Reshaping a minibinder against a DUF3788 family protein

The target was a DUF3788 family protein from a Thermoplasmata archaeon, possibly a single domain of it. Its site combined helices, strands and loops, with aromatic and aliphatic side chains lying among polar and charged ones.

Target sequence: MTEQRDKFRLANPYQAEGVPPGPDSPRAKLPVPHRQVWAALQDGLRNLPRVRESVLWCGEGWRWAWQYSYGDRQLAFLIPSEVGVSAVLVVDDDLLDPLMEHEGMTPSIRNLVECSEPKGASRRCWTPVIDVDTARNFLNAARGLVEIIRSH

The starting design, a 94-residue minibinder: MSKFSKELVKELRKLLKEVDKLLEFIEREYRPIMEPDDFQYFKKAIVLMKSAVQEMIEAAKADTPDSPEKIASQFNSFLTAGAQAIKVLEVFNQ

Predicted structure:
Amino acid sequence: MTEQRDKFRLANPYQAEGVPPGPDSPRAKLPVPHRQVWAALQDGLRNLPRVRESVLWCGEGWRWAWQYSYGDRQLAFLIPSEVGVSAVLVVDDDLLDPLMEHEGMTPSIRNLVECSEPKGASRRCWTPVIDVDTARNFLNAARGLVEIIRSH
Amino acid sequence: MSKFSKELVKELRKLLKEVDKLLEFIEREYRPIMEPDDFQYFKKAIVLMKSAVQEMIEAAKADTPDSPEKIASQFNSFLTAGAQAIKVLEVFNQ
Repeated sequence: MTEQRDKFRLANPYQAEGVPPGPDSPRAKLPVPHRQVWAALQDGLRNLPRVRESVLWCGEGWRWAWQYSYGDRQLAFLIPSEVGVSAVLVVDDDLLDPLMEHEGMTPSIRNLVECSEPKGASRRCWTPVIDVDTARNFLNAARGLVEIIRSH
Repeated sequence: MSKFSKELVKELRKLLKEVDKLLEFIEREYRPIMEPDDFQYFKKAIVLMKSAVQEMIEAAKADTPDSPEKIASQFNSFLTAGAQAIKVLEVFNQ
């Protein structure tokens, strides 16, 4: 890993474990091009049925991240950075096949999931989110997961 | 499907083929020389380009009143993802 790549990951502006950011802080703190993307992602995830948001320290790699959960299931993370917003979709193993067969499946969702590595009983599907349209694609995936969880 | 939509799908399939060639190229030429996390970011930006082209193809094949707006939006995403990939290369070459 190059030093510039480490800075790219560590460009998360919330660097101090003892200083939790306010839940809405990135809407004003991120560079202007990234604020709209963050707001779209955050609003979309907050609007999902029964989804909870929490701001937590995820270690030196991710630093402060915004976690979204449905009950005991992790659903997503948003990771702020000055170089761009990253989002993570958490797909538990039991939801993978239903998601890939879900009627709302798109090439963007399929590529997100298929290009992701399994980790334990789930996969964490990381992606940069470069504009509002890629945010919408991510949100469609998260919505699909919630629909699957809610239907059984 | 209209004649215009058929011609557009044809051109988008050519573009998709070029993006797949780019993915093969970066796997061969950049994976061995980039840090793994840097390479993954680079590749993911190009996967976003691929996804945008695939969304454009599906919208063009669907040929609904909403298709032109969906295609234009995904073309902008294609360009933005390409710009991000170029930015990664600029950082790598410094």

At the outset, the binder's second helix ran across target residues including Pro107, Asn111, Trp126 and Pro128, while its third helix met the region around the target's Ile130. All structures and binding outcomes here were predicted by a model, and none was measured. Each candidate made two swaps in the working design, meaning the best so far, and was judged against it.

The first candidate made D37Q and Y41L in the second helix, and the model found it much less likely to bind. Binder Asp37 had held no steady contact, whereas Tyr41 had rested against the target's Phe8, Trp126 and Pro128. The variant could not be placed with confidence, so its contacts could not show which swap did the harm.

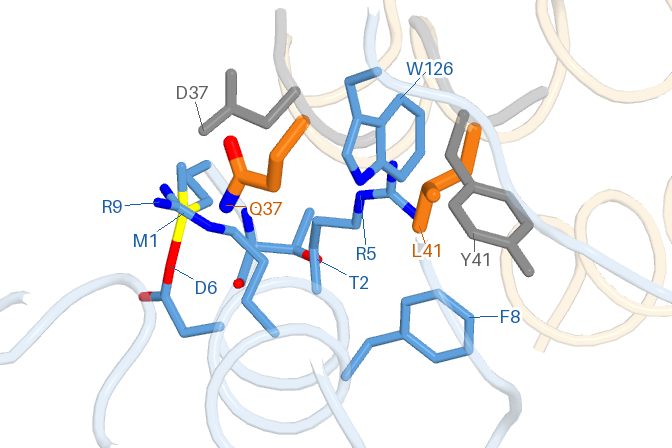
Y41L and D37Q laid onto the earlier design's pose, with old side chains gray, new ones orange, and target residues including Phe8, Arg9 and Trp126 blue. Throughout, dashed lines are the polar contacts of just the one model drawn; only those that persist from model to model count as bonds in the text.

A45L and S51G, also in the second helix, made predicted binding much more likely. Binder Leu45 reached the target's Pro128, where alanine had made no steady contact. Gly51 gave up the serine's contact with target Ser108 and its hydrogen bond to target Asn111. Elsewhere, binder Glu35 gained a salt bridge to target Arg9. Adding bulk at one point and removing it at another may have let the helix settle better. Both swaps entered the working design.

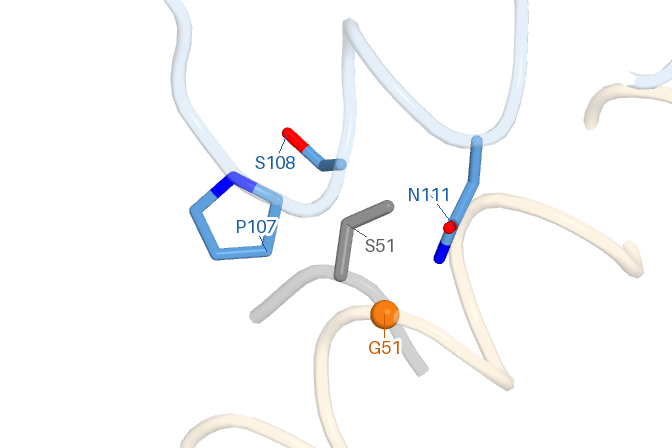
S51G beside target residues Pro107, Ser108 and Asn111.

With K44R and E55K in the same helix, the modelled chance of binding fell sharply. Binder Lys44 had lain against the target's Leu112, Cys115, Trp126 and Pro128 and hydrogen-bonded to its Ser116, while binder Glu55 had touched target Pro107. No reliable placement emerged, leaving both the bulkier arginine and the charge reversal as possible causes.

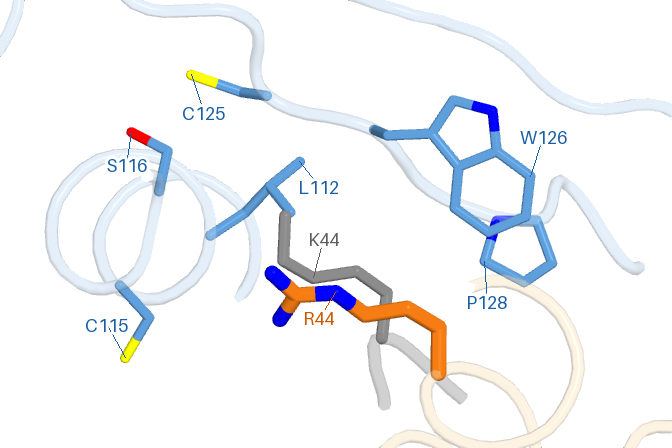
K44R among target residues Leu112, Cys115, Ser116, Trp126 and Pro128.

The next candidate paired K44S with V91L in the third helix and was more likely to bind, by the model. Binder Ser44 traded the lysine's broad contacts for a hydrogen bond to the backbone of target Trp126, still touching Pro128. The longer Leu91 kept the valine's contact with target Phe8 and added target Val83, a natural match of nonpolar groups. Either could have helped, and both were carried forward.

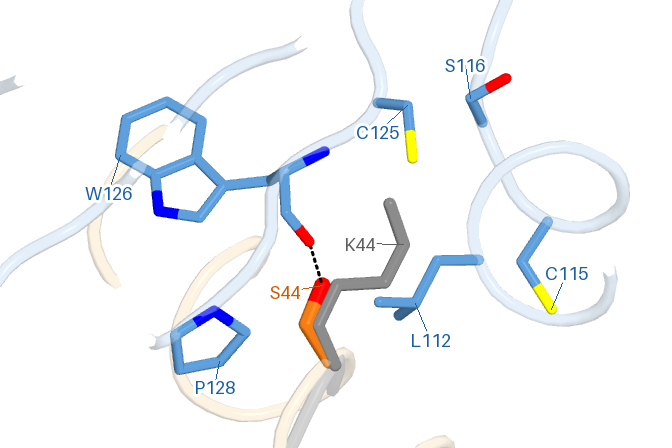
K44S with target residues Leu112, Trp126 and Pro128.

V47Q and E55Q, along the second helix, lowered the predicted likelihood of binding. Binder Val47 had touched the target's Asn111 and Leu112, and glutamine met its Leu112 and Cys115 instead. Binder Gln55 stayed against target Pro107. A polar amide may have suited the nonpolar patch poorly, or the lost charge may have mattered.

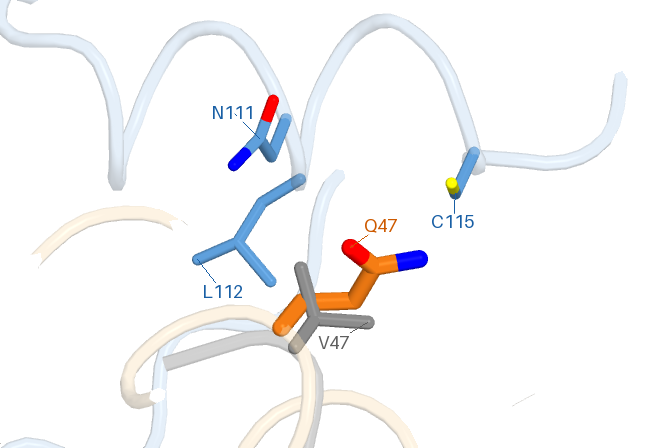
V47Q near target residues Asn111, Leu112 and Cys115.

The third-helix swaps V88A and L91A left the design less likely to bind in the model. Both alanines still met target Phe8, but binder position 91 no longer reached target Val83. Less nonpolar surface was probably buried, and new hydrogen bonds from binder Ser73 and Ser77 to target Asp133 and Asp131 did not compensate.

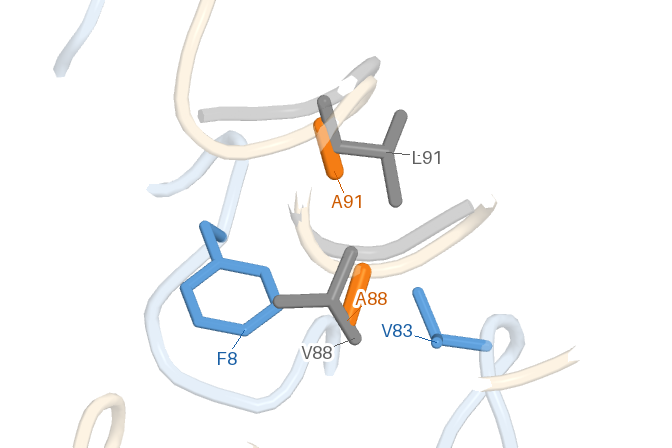
L91A and V88A beside target residues Phe8 and Val83.

A candidate with L48Y in the second helix and S77L in the third was predicted to be about as likely to bind as the working design, and was not kept. Binder Tyr48 preserved the leucine's contacts with target Leu112, Pro128 and Ile130, added Ser108 and Thr134, and hydrogen-bonded to the Pro128 backbone. Binder position 77 only grazed the target before and after. The ring seemed to fit, but extra contacts brought no evident gain.

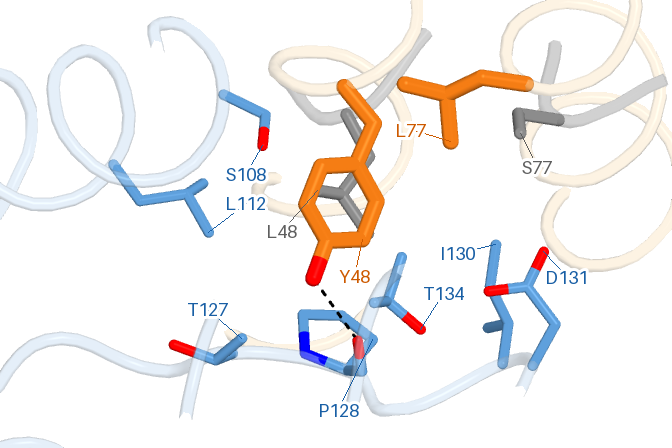
L48Y and S77L with target residues Ser108, Leu112, Pro128, Ile130 and Thr134.

Combining L48K with Q84M in the third helix made binding far less likely, according to the model. Binder Lys48 hydrogen-bonded to the target's Ser108 and Thr134 but abandoned its Leu112 and Pro128. Binder Met84 touched target Val83 and Ile130 but could not make the glutamine's hydrogen bond to the Val83 backbone. A charge in a nonpolar patch and the missing bond were both plausible costs.

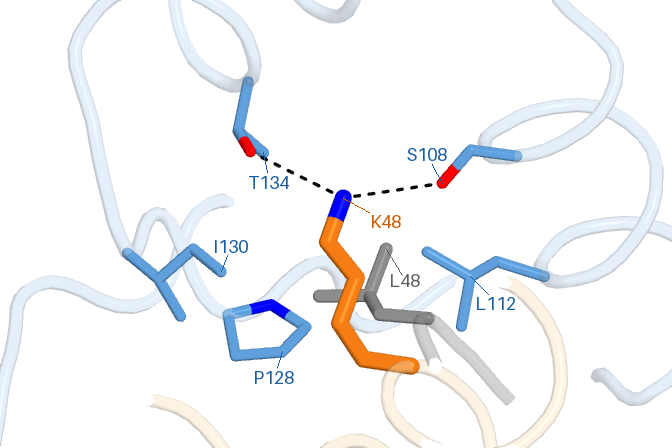
L48K among target residues Ser108, Leu112, Pro128, Ile130 and Thr134.

Q40H and Y41S, neighbours in the second helix, left the predicted chance of binding about level, and the working design stood. Binder His40 kept the glutamine's contact with target Trp126 and added Glu117, while binder Ser41 held target Trp126 but lost Pro128. The tyrosine ring thus appeared dispensable in this setting, perhaps offset by new contacts such as binder Asp37 against target Trp62.

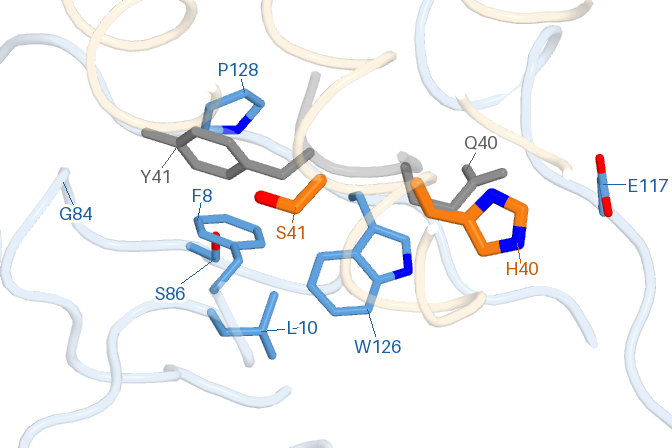
Y41S and Q40H near target residues Phe8, Glu117, Trp126 and Pro128.

Next came S44I with the third-helix swap K87M, which the model rated much less likely to bind. Binder Ile44 touched target Leu112, Trp126 and Pro128 but lacked the serine's hydrogen bond. Binder Asp37 and Gln40 lost target Trp126, and binder Arg31 lost its salt bridge to target Glu117. Since position 87 had no steady contact either way, the branched isoleucine was the likelier cause, perhaps by displacing the helix.

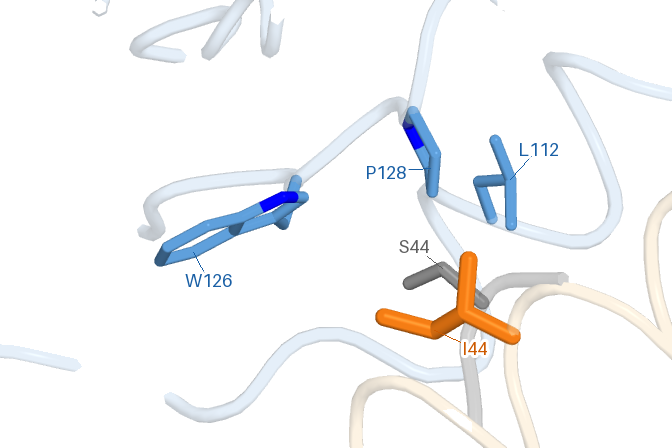
S44I beside target residues Leu112, Trp126 and Pro128.

S44N together with E55K made modelled binding less likely. Binder Asn44 kept the hydrogen bond to the target's Trp126 backbone and reached its Leu112, which binder Leu48 ceased to touch. Binder Lys55 still met target Pro107. Crowding at position 44 was a possible cause, but could not be separated from the charge reversal.

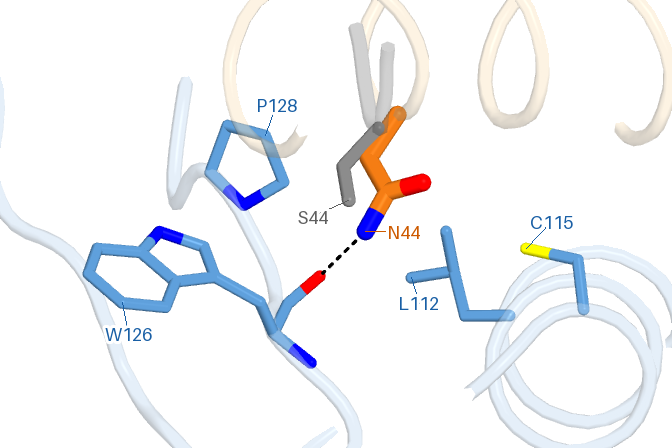
S44N with target residues Leu112, Cys115, Trp126 and Pro128.

After S77V and T80Y in the third helix, the model considered binding much less likely. Binder position 77 still only brushed target Ile130 and Asp131, and Tyr80 leaned on Ile130 as the threonine had. Binder Gln84 lost its own contact with Ile130, hinting at crowding by the ring, but the contacts did not explain so large a drop.

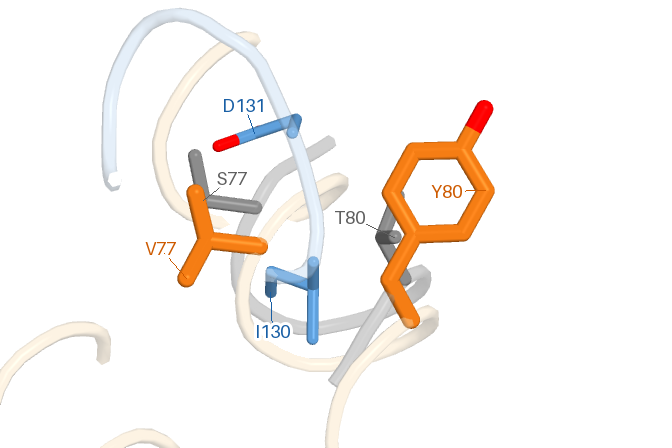
T80Y and S77V near target residues Ile130 and Asp131.

E35R, in the loop before the second helix, came with L48N, and the predicted likelihood of binding dropped steeply. Binder Glu35 had formed a salt bridge with target Arg9, whereas arginine put like charges close together. Binder Asn48 only skimmed the surface where leucine had nestled against target Leu112, Pro128 and Ile130. Repulsion and lost nonpolar packing could both have contributed.

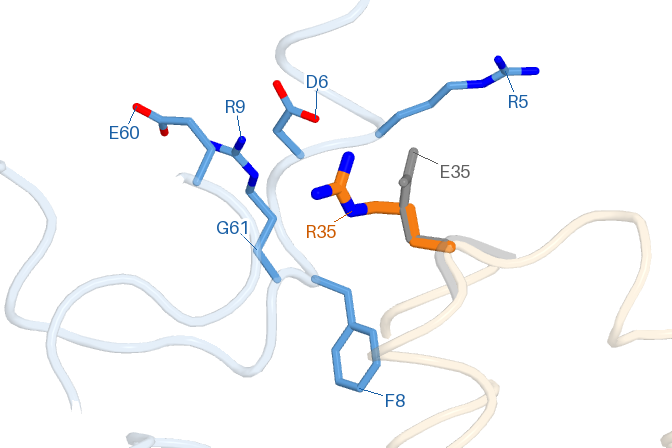
E35R with target residues Arg5, Phe8 and Arg9.

The third-helix candidate Q84S and V88I was computed to be less likely to bind. Binder Ser84 lost the glutamine's hydrogen bond to the target's Val83 backbone and hardly reached its Ile130. Binder Ile88 met target Phe8 just as valine had, so the shortened side chain at 84 offered the more visible explanation.

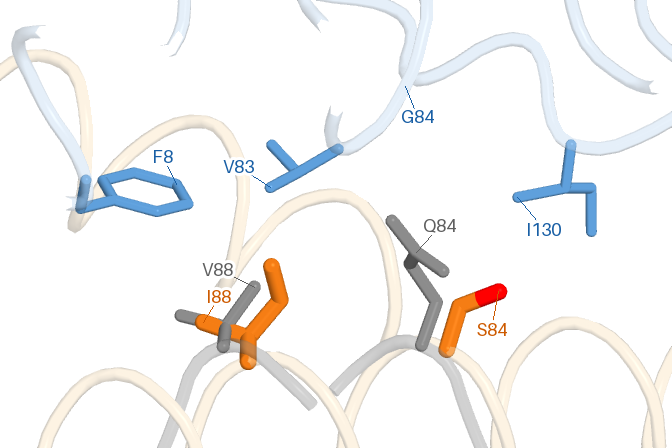
Q84S and V88I beside target residues Phe8, Val83 and Ile130.

With S44G and L91P, binding was about as likely as before in the model, and neither swap was adopted. Binder Gly44 lost the hydrogen bond to target Trp126 and made only glancing contacts. Binder Pro91 met target Lys7 in place of Phe8 and Val83. This suggested that smallness mattered more at position 44 than the hydrogen bond did.

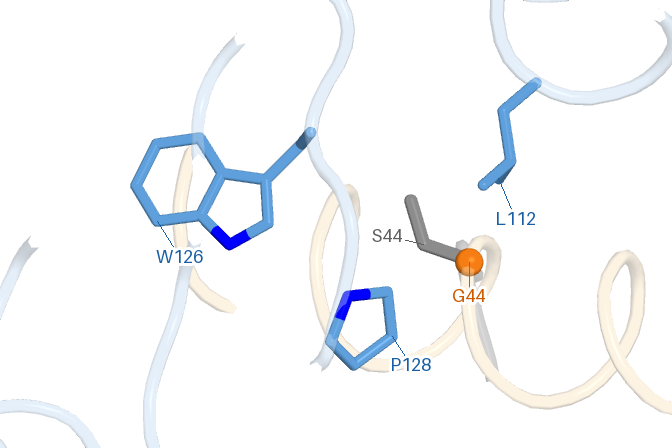
S44G near target residues Leu112, Trp126 and Pro128.

L91Y and F92M, at the end of the third helix, made little difference to the predicted chance of binding and were set aside. Binder Tyr91 added target Lys7 and Ala11 to the leucine's partners, Phe8 and Val83. Binder Met92 grazed target Phe8, where phenylalanine had made no steady contact. This end of the helix appeared tolerant of varied shapes.

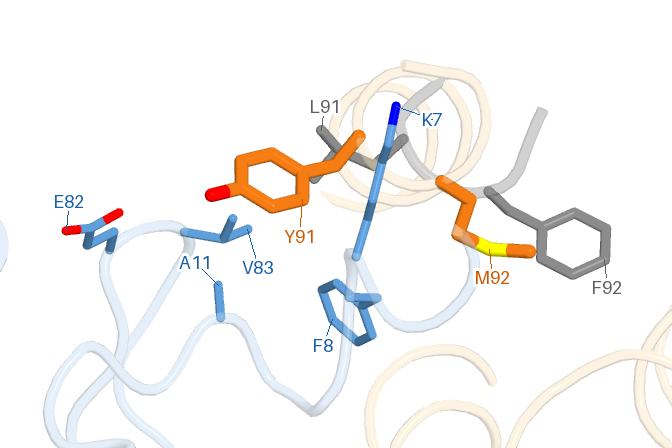
L91Y and F92M with target residues Lys7, Phe8, Ala11 and Val83.

K43R and V47P, in the second helix, gave a candidate that the model found more likely to bind. Binder Arg43 kept the lysine's contact with target Cys115, adding a hydrogen bond to its backbone and a salt bridge to target Glu117. Binder Pro47 retained target Asn111 and Leu112, gained Cys115, and hydrogen-bonded through its backbone to Asn111. Proline often disturbs helices, but its compact ring apparently fitted here. Both swaps joined the working design, with their separate shares unknown.

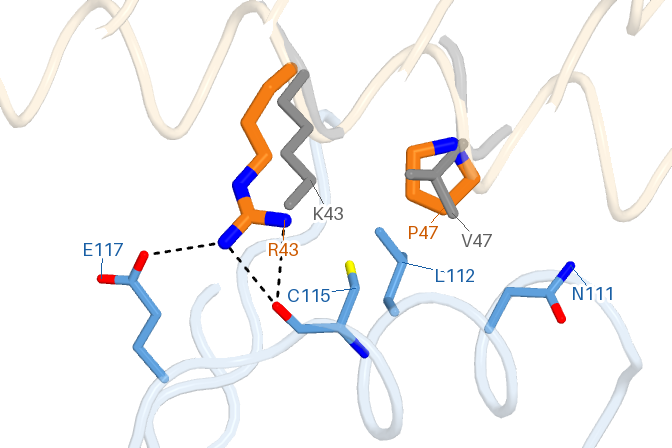
V47P and K43R beside target residues Asn111, Leu112, Cys115 and Glu117.

Further along that helix, Q54N and E55F made predicted binding far less likely. The binder's shorter Asn54 lost the glutamine's hydrogen bond to target Asn111 and its contact with target Pro107, which Phe55 touched as glutamate had. Binder Gln40 and Arg43 also lost their bonds to target Glu117, suggesting a disturbance that spread along the helix.

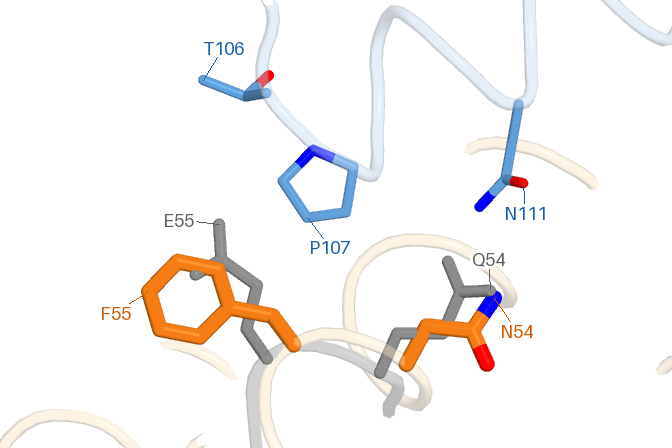
Q54N and E55F near target residues Thr106, Pro107 and Asn111.

The best design overall carried K43R, K44S, A45L, V47P, S51G and V91L. By the model, it was much more likely to bind than the starting design, and its interface was predicted with confidence.

Final sequence: MSKFSKELVKELRKLLKEVDKLLEFIEREYRPIMEPDDFQYFRSLIPLMKGAVQEMIEAAKADTPDSPEKIASQFNSFLTAGAQAIKVLELFNQ

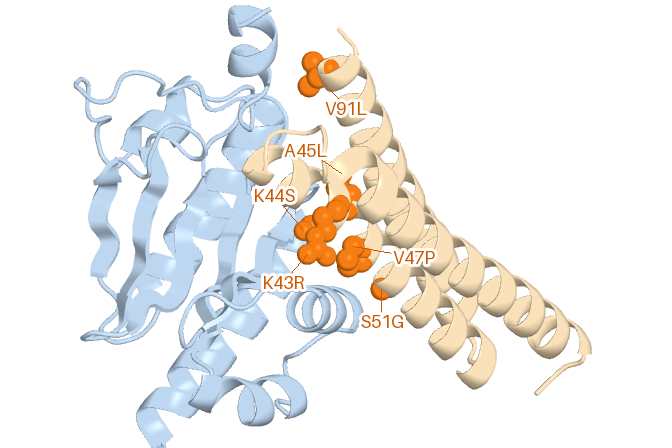
The whole final complex, with the target pale blue, the binder pale orange, and side chains that differ from the start as orange spheres.

The predictions favored a nonpolar centre on the binder's second helix, with Leu45, Pro47 and Leu48 covering the target's Leu112, Cys115, Pro128 and Ile130, and small residues at binder positions 44 and 51. Around it, they favored complementary polar groups: binder Glu35 facing target Arg5 and Arg9, binder Asp37 at target Trp62, binder Arg31 and Arg43 facing target Glu117, and glutamines at 54 and 84 long enough to reach target Asn111 and the Val83 backbone. Binder Val88 and Leu91 covered target Phe8, although position 91 allowed some variety.

Because swaps came in pairs, these preferences remained inferences. The predictions argued against anything larger than serine at binder position 44, lysine or asparagine at 48, a positive charge at 35, a bulky ring at 80, and giving up Gln54, Glu55 or Gln84.